# Side-chain swaps in a nanobody against an Acetobacteraceae transcriptional regulator

A helical histidine, with a leucine to one side and acidic residues to the other, marked the center of the site on this target, a transcriptional regulator from Acetobacteraceae. Nothing was measured at the bench: every structure and outcome here was computed.

Target sequence: MDTERVARAISAAGGVGSLAQRIGITTQAISQWKRIPHLRVHDVAEATGIPLEELRPDLFRGVTVVRPEGEVVR

Starting nanobody: EVQLVESGGGLVQPGRSLTLSCAASGFSLGLGYSGWYRQAPGKQRELVAAISRRIISYADSVKGRFTISRDNAKNSIYLQMNSLRPEDTALYYCAATARGPDDGYWGQGTQVTVSS

Modelled complex:
Amino acid sequence: MDTERVARAISAAGGVGSLAQRIGITTQAISQWKRIPHLRVHDVAEATGIPLEELRPDLFRGVTVVRPEGEVVR
Amino acid sequence: EVQLVESGGGLVQPGRSLTLSCAASGFSLGLGYSGWYRQAPGKQRELVAAISRRIISYADSVKGRFTISRDNAKNSIYLQMNSLRPEDTALYYCAATARGPDDGYWGQGTQVTVSS
Repeated sequence: MDTERVARAISAAGGVGSLAQRIGITTQAISQWKRIPHLRVHDVAEATGIPLEELRPDLFRGVTVVRPEGEVVR
Repeated sequence: EVQLVESGGGLVQPGRSLTLSCAASGFSLGLGYSGWYRQAPGKQRELVAAISRRIISYADSVKGRFTISRDNAKNSIYLQMNSLRPEDTALYYCAATARGPDDGYWGQGTQVTVSS
């Protein structure tokens, strides 16, 4: 499940190189991910459009996301 | 040397307020991911609030009571904690990412105790 979520994020970004560039880390760092790192989930969500709870449901069940304009993201 | 230093913790009565501060040194917070986590004895560390370029997140248990903010001129983030409850008692950690291969950085934590 966690490796599938990493693969989904890579695919949604258009490849590992694109994801790495968007979130400001190396492709080598992403290649080592067994799961999306705790502190990288927000950057991945912003880069891919995938909700936080779909990227790491263990961390973001019971978390509300608010955009700067006050819009709630489900 | 990269460092995150929390301050502002203490012992307070239920219903009172505290402001936590976290100062970053050795790197710039910028618009990157940073946030507050907490850990109560015998429990896992949990997200309290986080801020990134376009997203602010809150644990449902604190939404409406706690507010995260960032001041890039002071290279710091803050957590305003209002209407404190005994269940908010925990060690509160600051965390942040920088660009590069590192997974991010954590502070040592500041204790908040809410006791009737």

Numbering runs sequentially along each chain, with no antibody scheme. In the starting model, binder Y33, A50, I55 and S57 surrounded the target's H42, while binder Y33, Y37, A95, T97 and W106 covered target L39. CDR2 hydrogen-bonded to target E46 and paired its backbone with the target strand at T64 and V66. CDR3 reached target R40 and G24. Each candidate was built on the running best and compared with it.

## Y33→E and S52→E

Placing glutamates at both 33 in CDR1 and 52 in CDR2 was predicted to diminish binding sharply. Binder Y33 had rested against target L39 and H42, and binder S52 had hydrogen-bonded to target E46. The candidate could not be placed reliably, perhaps because the new negative charges faced the target's D43 and E46. The starting design remained the running best.

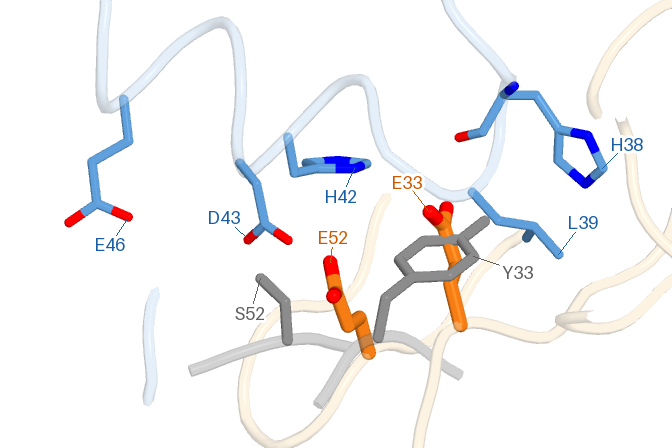
Y33→E and S52→E near target L39, H42, D43 and E46, with old side chains gray, new ones orange and target residues blue. These views use one predicted model apiece and draw its polar contacts as dashes; the description keeps to bonds found in a majority of the models.

## Y33→F and A59→S

With Y33→F in CDR1 and A59→S in CDR2, predicted binding was improved. F33 kept an aromatic ring against target L39 and H42, and its backbone gained a hydrogen bond to target D43. Position 59 only grazed target G62 and V63, before and after. Shedding the tyrosine hydroxyl may have let the ring settle better, although the swaps were not tested apart. Both entered the running best.

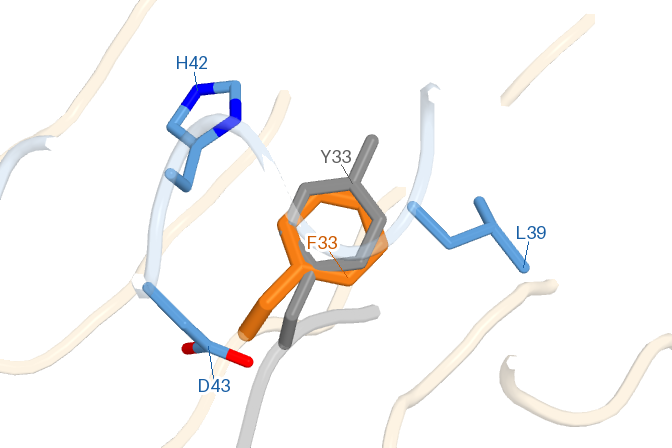
Y33→F beside target L39, H42 and D43.

## R53→N and Y58→N

Asparagines at CDR2 positions 53 and 58 were expected to reduce affinity. The backbone hydrogen bonds to target E46 and T64 survived, but the arginine's packing against target E46 and the tyrosine's against target V66 disappeared. The short, polar replacements probably covered too little surface, and neither was kept.

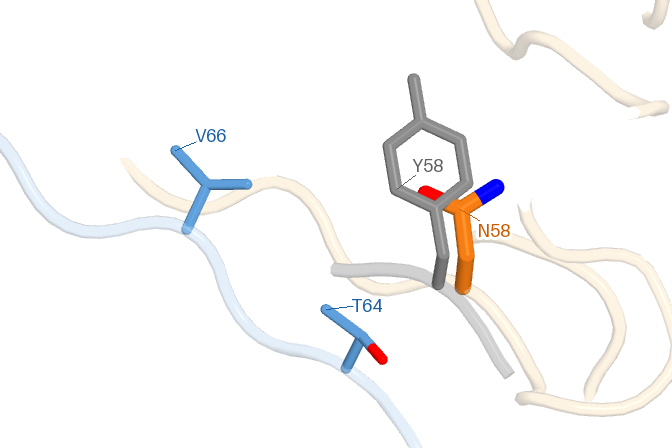
Y58→N with target T64 and V66.

## F33→N and G100→V

The combination of F33→N in CDR1 and G100→V in CDR3 was predicted to be harmful and was dropped. N33 still touched target H42 but lost target L39 and D43. V100 gave up glycine's backbone bond to target G24, possibly because a branched residue could not adopt the same turn. New CDR3 contacts with target R40 and A29 apparently did not compensate.

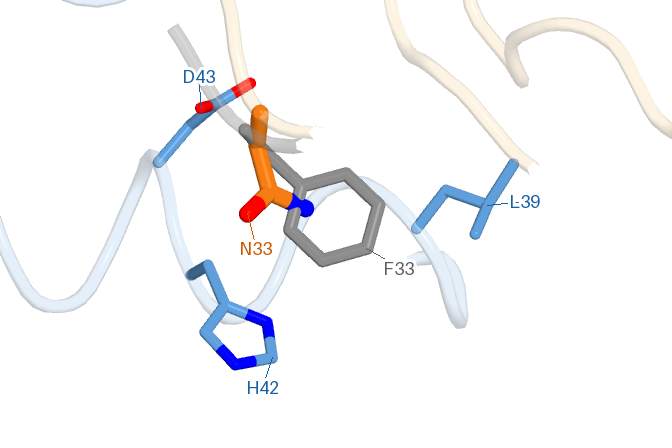
F33→N among target L39, H42 and D43.

## F33→Y and Y58→I

Predicted binding was reduced when tyrosine returned to 33 and isoleucine replaced Y58. Y33 lay against target L39 and H42 without the backbone bond to target D43. I58 preserved the strand pairing with target T64 but did not reach target V66. Either loss could have mattered, and the running best stood.

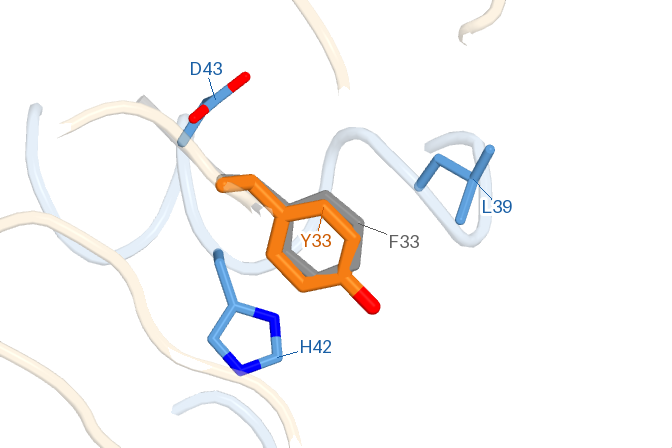
F33→Y next to target L39, H42 and D43.

## F33→Y and T97→V

Pairing F33→Y with T97→V in CDR3 was predicted to diminish binding. Valine, close to threonine in shape, stayed against target L39 and R40. However, both swapped positions lost their hydrogen bonds to target D43, which may have left that carboxylate short of partners. The pair was set aside.

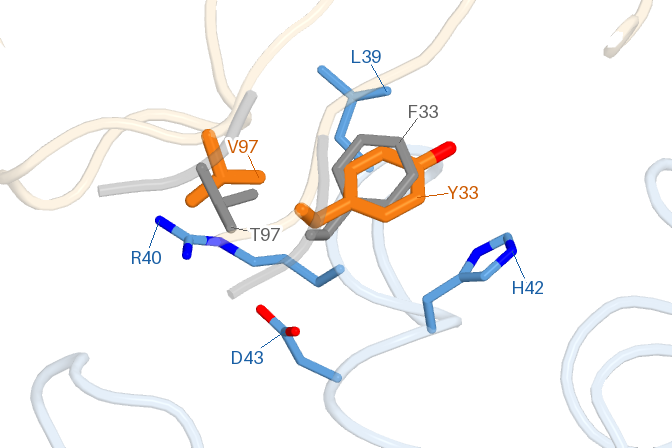
F33→Y and T97→V with target L39, R40, H42 and D43.

## R53→Y and T97→Y

Tyrosines at 53 in CDR2 and 97 in CDR3 were expected to reduce affinity greatly, and neither was retained. R53 had leaned on target E46, while T97 had fitted against target L39, R40 and D43. No dependable model of the complex emerged. A large ring may have overfilled the space at 97, though the swap at 53 could have contributed.

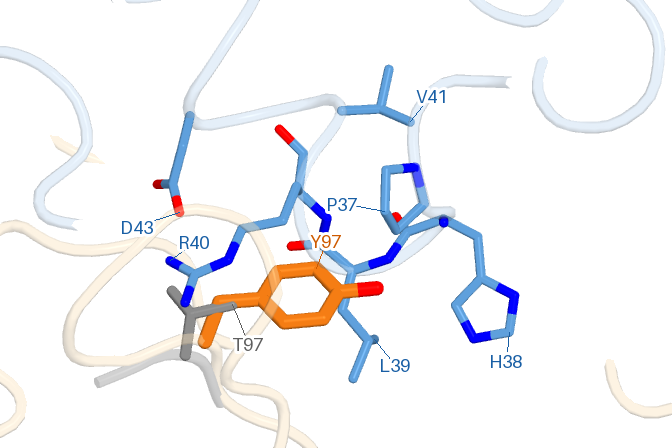
T97→Y laid onto the earlier design's pose, near target H38, L39, R40 and D43.

## S57→N and T97→N

Predicted binding was much reduced by S57→N in CDR2 with T97→N in CDR3. The binder's serine had hydrogen-bonded to target H42, and its threonine to target D43. Asparagine also forms hydrogen bonds, but its longer, flat amide may not fit where a hydroxyl did. The candidate's placement was too uncertain to check this, and it went no further.

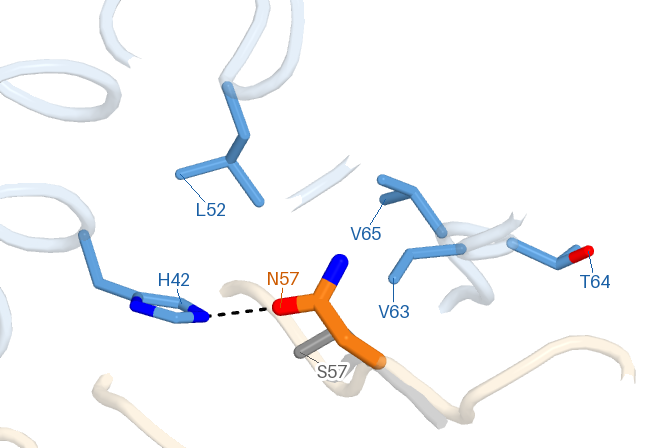
S57→N near target H42, L52, V63 and V65.

## F33→Y and R53→G

F33→Y together with R53→G was predicted to be very harmful, leaving the running best as it was. The old residues had engaged target L39, H42, D43 and E46, but the new contacts could not be trusted. Glycine may have loosened the CDR2 turn beside target E46, adding to any cost of tyrosine at 33.

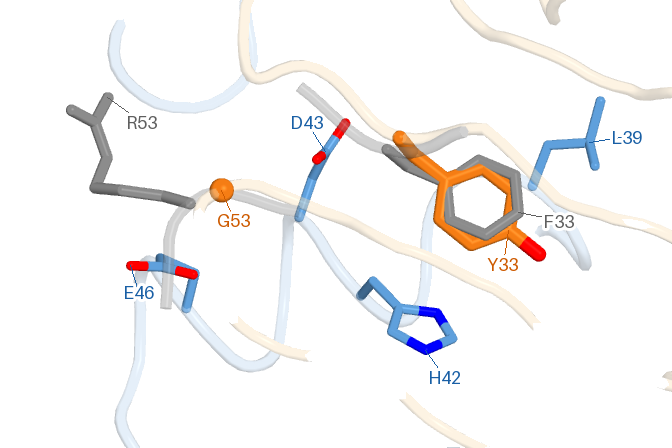
F33→Y and R53→G with target L39, H42, D43 and E46.

## Y58→I and T97→V

Combining Y58→I in CDR2 with T97→V in CDR3 was predicted to boost binding, and both joined the running best. I58 kept the backbone bond to target T64 and also packed against it. V97 gave up the hydrogen bond to target D43 but offered a nonpolar surface to target L39 and R40. Nearby, binder D60 gained contacts with target V63 and T64.

Each swap had earlier fared poorly alongside F33→Y. That suggested the tyrosine had been the liability, and showed how a useful or neutral swap can be hidden by its partner.

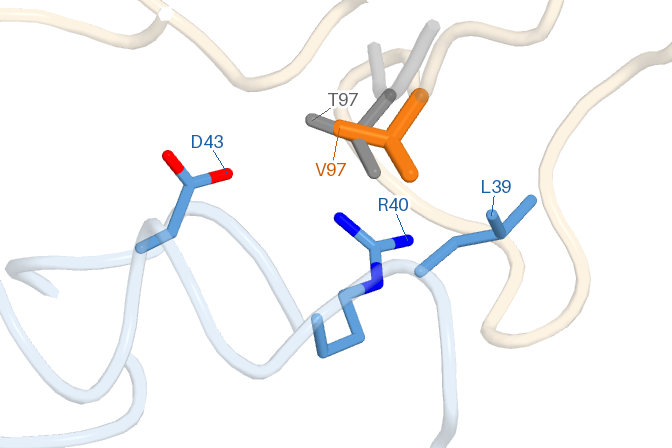
T97→V beside target L39, R40 and D43.

## I56→N and V97→F

A steep reduction in predicted binding followed I56→N in CDR2 and V97→F in CDR3, so both were discarded. I56 had paired with target V66 and lain across target V66 and P68, while V97 had met target L39 and R40. The candidate found no convincing position. As with tyrosine, crowding by a ring at 97 was a plausible but unproven cause.

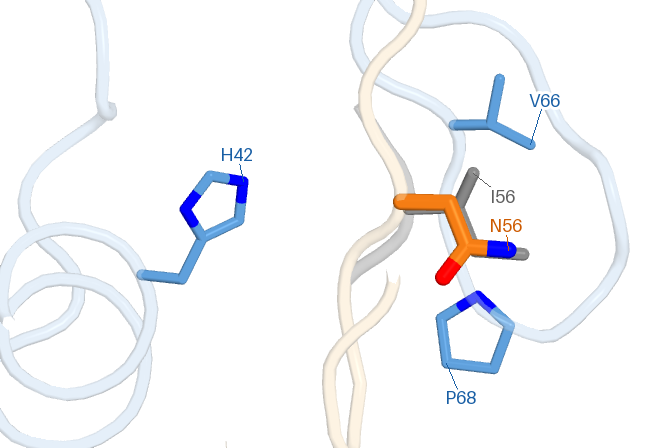
I56→N with target H42, V66 and P68.

## R54→Y and I56→L

The CDR2 swaps R54→Y and I56→L were expected to reduce affinity and were not carried forward. Y54 retained the backbone bond to target E46 and added packing there, while L56 held target V66 but lost target P68. Binder F33 also lost its bond to target D43. Removing a positive charge beside an acidic patch may have cost more than the ring supplied.

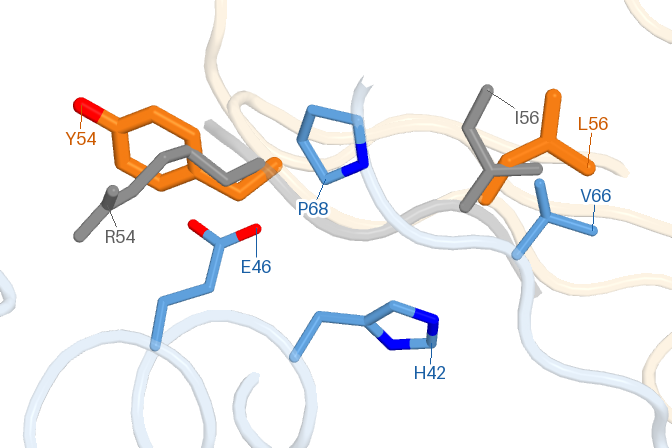
R54→Y and I56→L near target H42, E46, V66 and P68.

## S52→I and A96→I

Isoleucines at 52 in CDR2 and 96 in CDR3 were predicted to diminish binding severely. S52 had hydrogen-bonded to target H42 and E46, whereas I52 merely rested on the histidine. Backbone bonds from binder F33 to target D43 and binder R53 to target E46 went too. Position 96 had no lasting target contact in either form, so bulk at 52 was the likelier cause. The running best was unaltered.

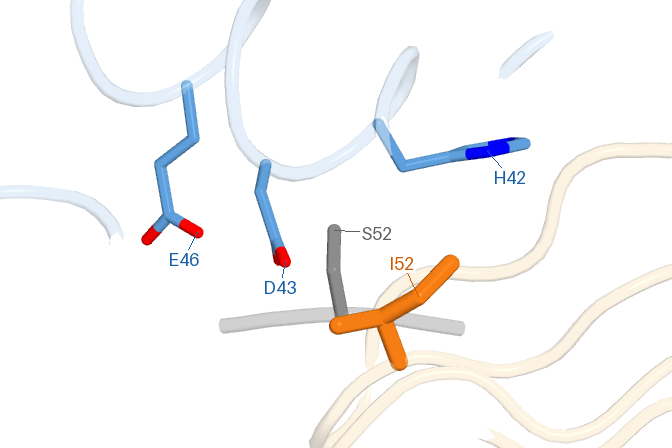
S52→I among target H42, D43 and E46.

## G32→S and P101→S

Serines at 32 in CDR1 and 101 in CDR3 were expected to enhance affinity greatly. S32, like the glycine, only brushed target D43. S101 made a backbone hydrogen bond to target R40, where proline had made no stable contact. Binder A98 released target R40, but binder R99 gained bonds to the backbone of target Q21 and R22, and binder D102 to that of target T26.

Removing proline's constraint may have let CDR3 settle along this surface, although a contribution from S32 could not be excluded. Both swaps passed into the running best.

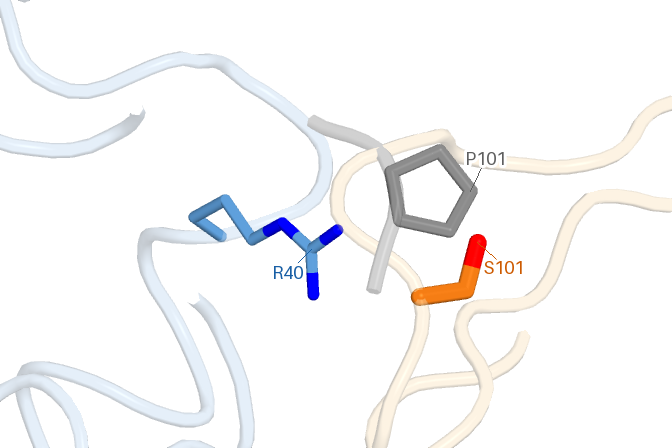
P101→S beside target R40.

## I55→V and Y105→E

I55→V in CDR2 with Y105→E in CDR3 was predicted to be highly harmful and was left behind. I55 had nestled against target H42, A45 and E46, but V55 touched the strand at target V65 and V66 instead. Binder S52 and F33 lost their bonds to target E46 and D43, respectively. Position 105 only skimmed target L39 either way, so the shorter side chain at 55 may have unseated CDR2, though the added charge could also have mattered.

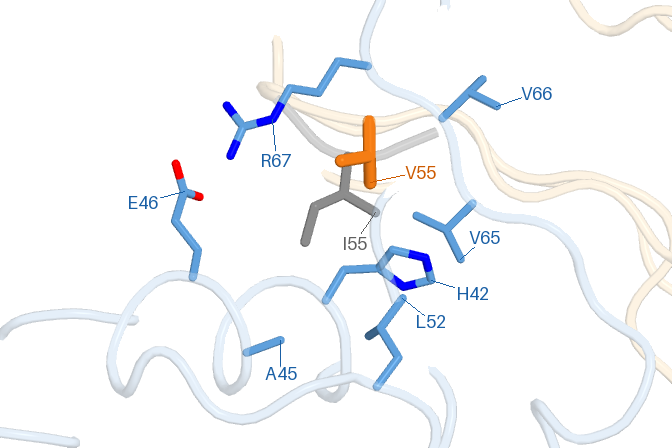
I55→V with target H42, A45, E46, V65 and V66.

## I56→T and I58→Y

Predicted binding was essentially unchanged by the CDR2 swaps I56→T and I58→Y. Backbone pairing with target V66 and T64 persisted, and Y58 again lay against target V66. Because strand pairing uses main-chain atoms, it can plausibly accommodate several side chains that favor an extended shape. With no clear gain, the running best kept both isoleucines.

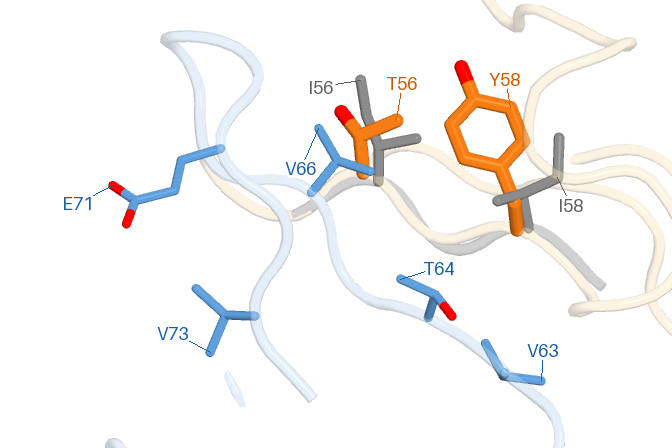
I56→T and I58→Y along target V63, T64 and V66.

## F33→N and S57→Q

The swaps F33→N in CDR1 and S57→Q in CDR2 were predicted to diminish binding drastically and were not adopted. Both original residues had engaged target H42, one through its ring and the other through a hydrogen bond. No reliable arrangement was found, possibly because the histidine's aromatic and polar partners were disturbed together.

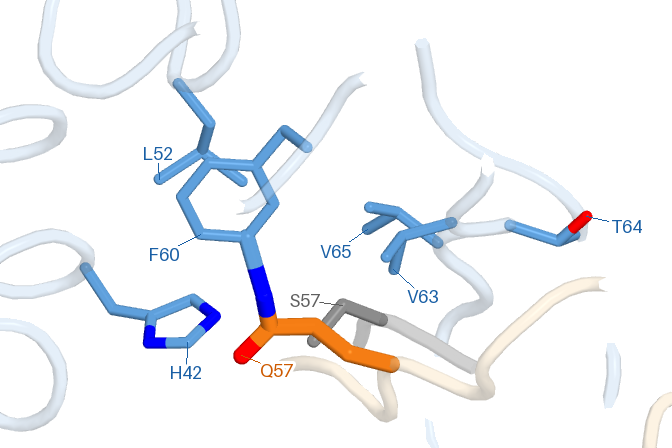
S57→Q near target H42, L52, F60, V63 and V65.

## G32→S, Y33→F, Y58→I, A59→S, T97→V and P101→S

The best design overall carried these swaps. Its predicted binding was greatly improved over the start, and its interface was modelled with confidence.

Final nanobody: EVQLVESGGGLVQPGRSLTLSCAASGFSLGLSFSGWYRQAPGKQRELVAAISRRIISISDSVKGRFTISRDNAKNSIYLQMNSLRPEDTALYYCAAVARGSDDGYWGQGTQVTVSS

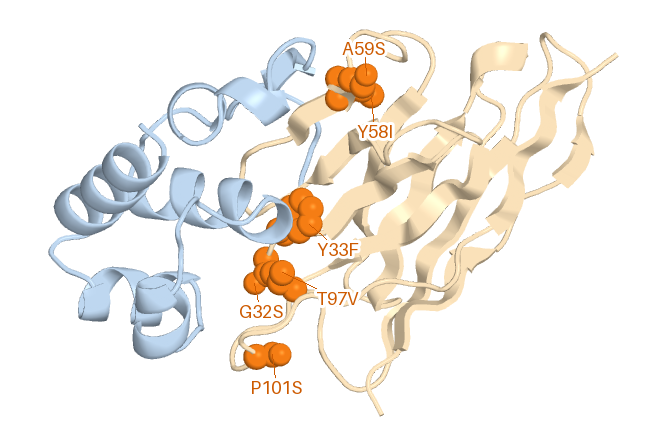
The whole final complex, with the target pale blue, the binder pale orange and side chains that differ from the start as orange spheres.

At the target's central helix, the predictions favored a close fit around L39, H42, D43 and E46. On the binder, that meant phenylalanine at 33, small hydroxyl-bearing residues at 52 and 57, isoleucine at 55 and a compact branched residue at 97. Binder arginines at 53 and 54 suited target E46, with R54 forming a salt bridge in the final model.

At the edges, the predictions favored backbone hydrogen bonds. Binder 56, 58 and 60 paired with target V66, T64 and G62, and strand-forming side chains allowed some latitude at 56 and 58. CDR3 did best with glycine at 100 and serine at 101, the loop reaching target Q21, R22, G24, T26 and R40.

Since every swap came with a partner, these preferences remained inferences. The predictions argued against tyrosine or a nonaromatic polar residue at binder 33, bulk or negative charge at 52, amides at 57, rings or asparagine at 97, shortening 55, and removing the arginines beside target E46.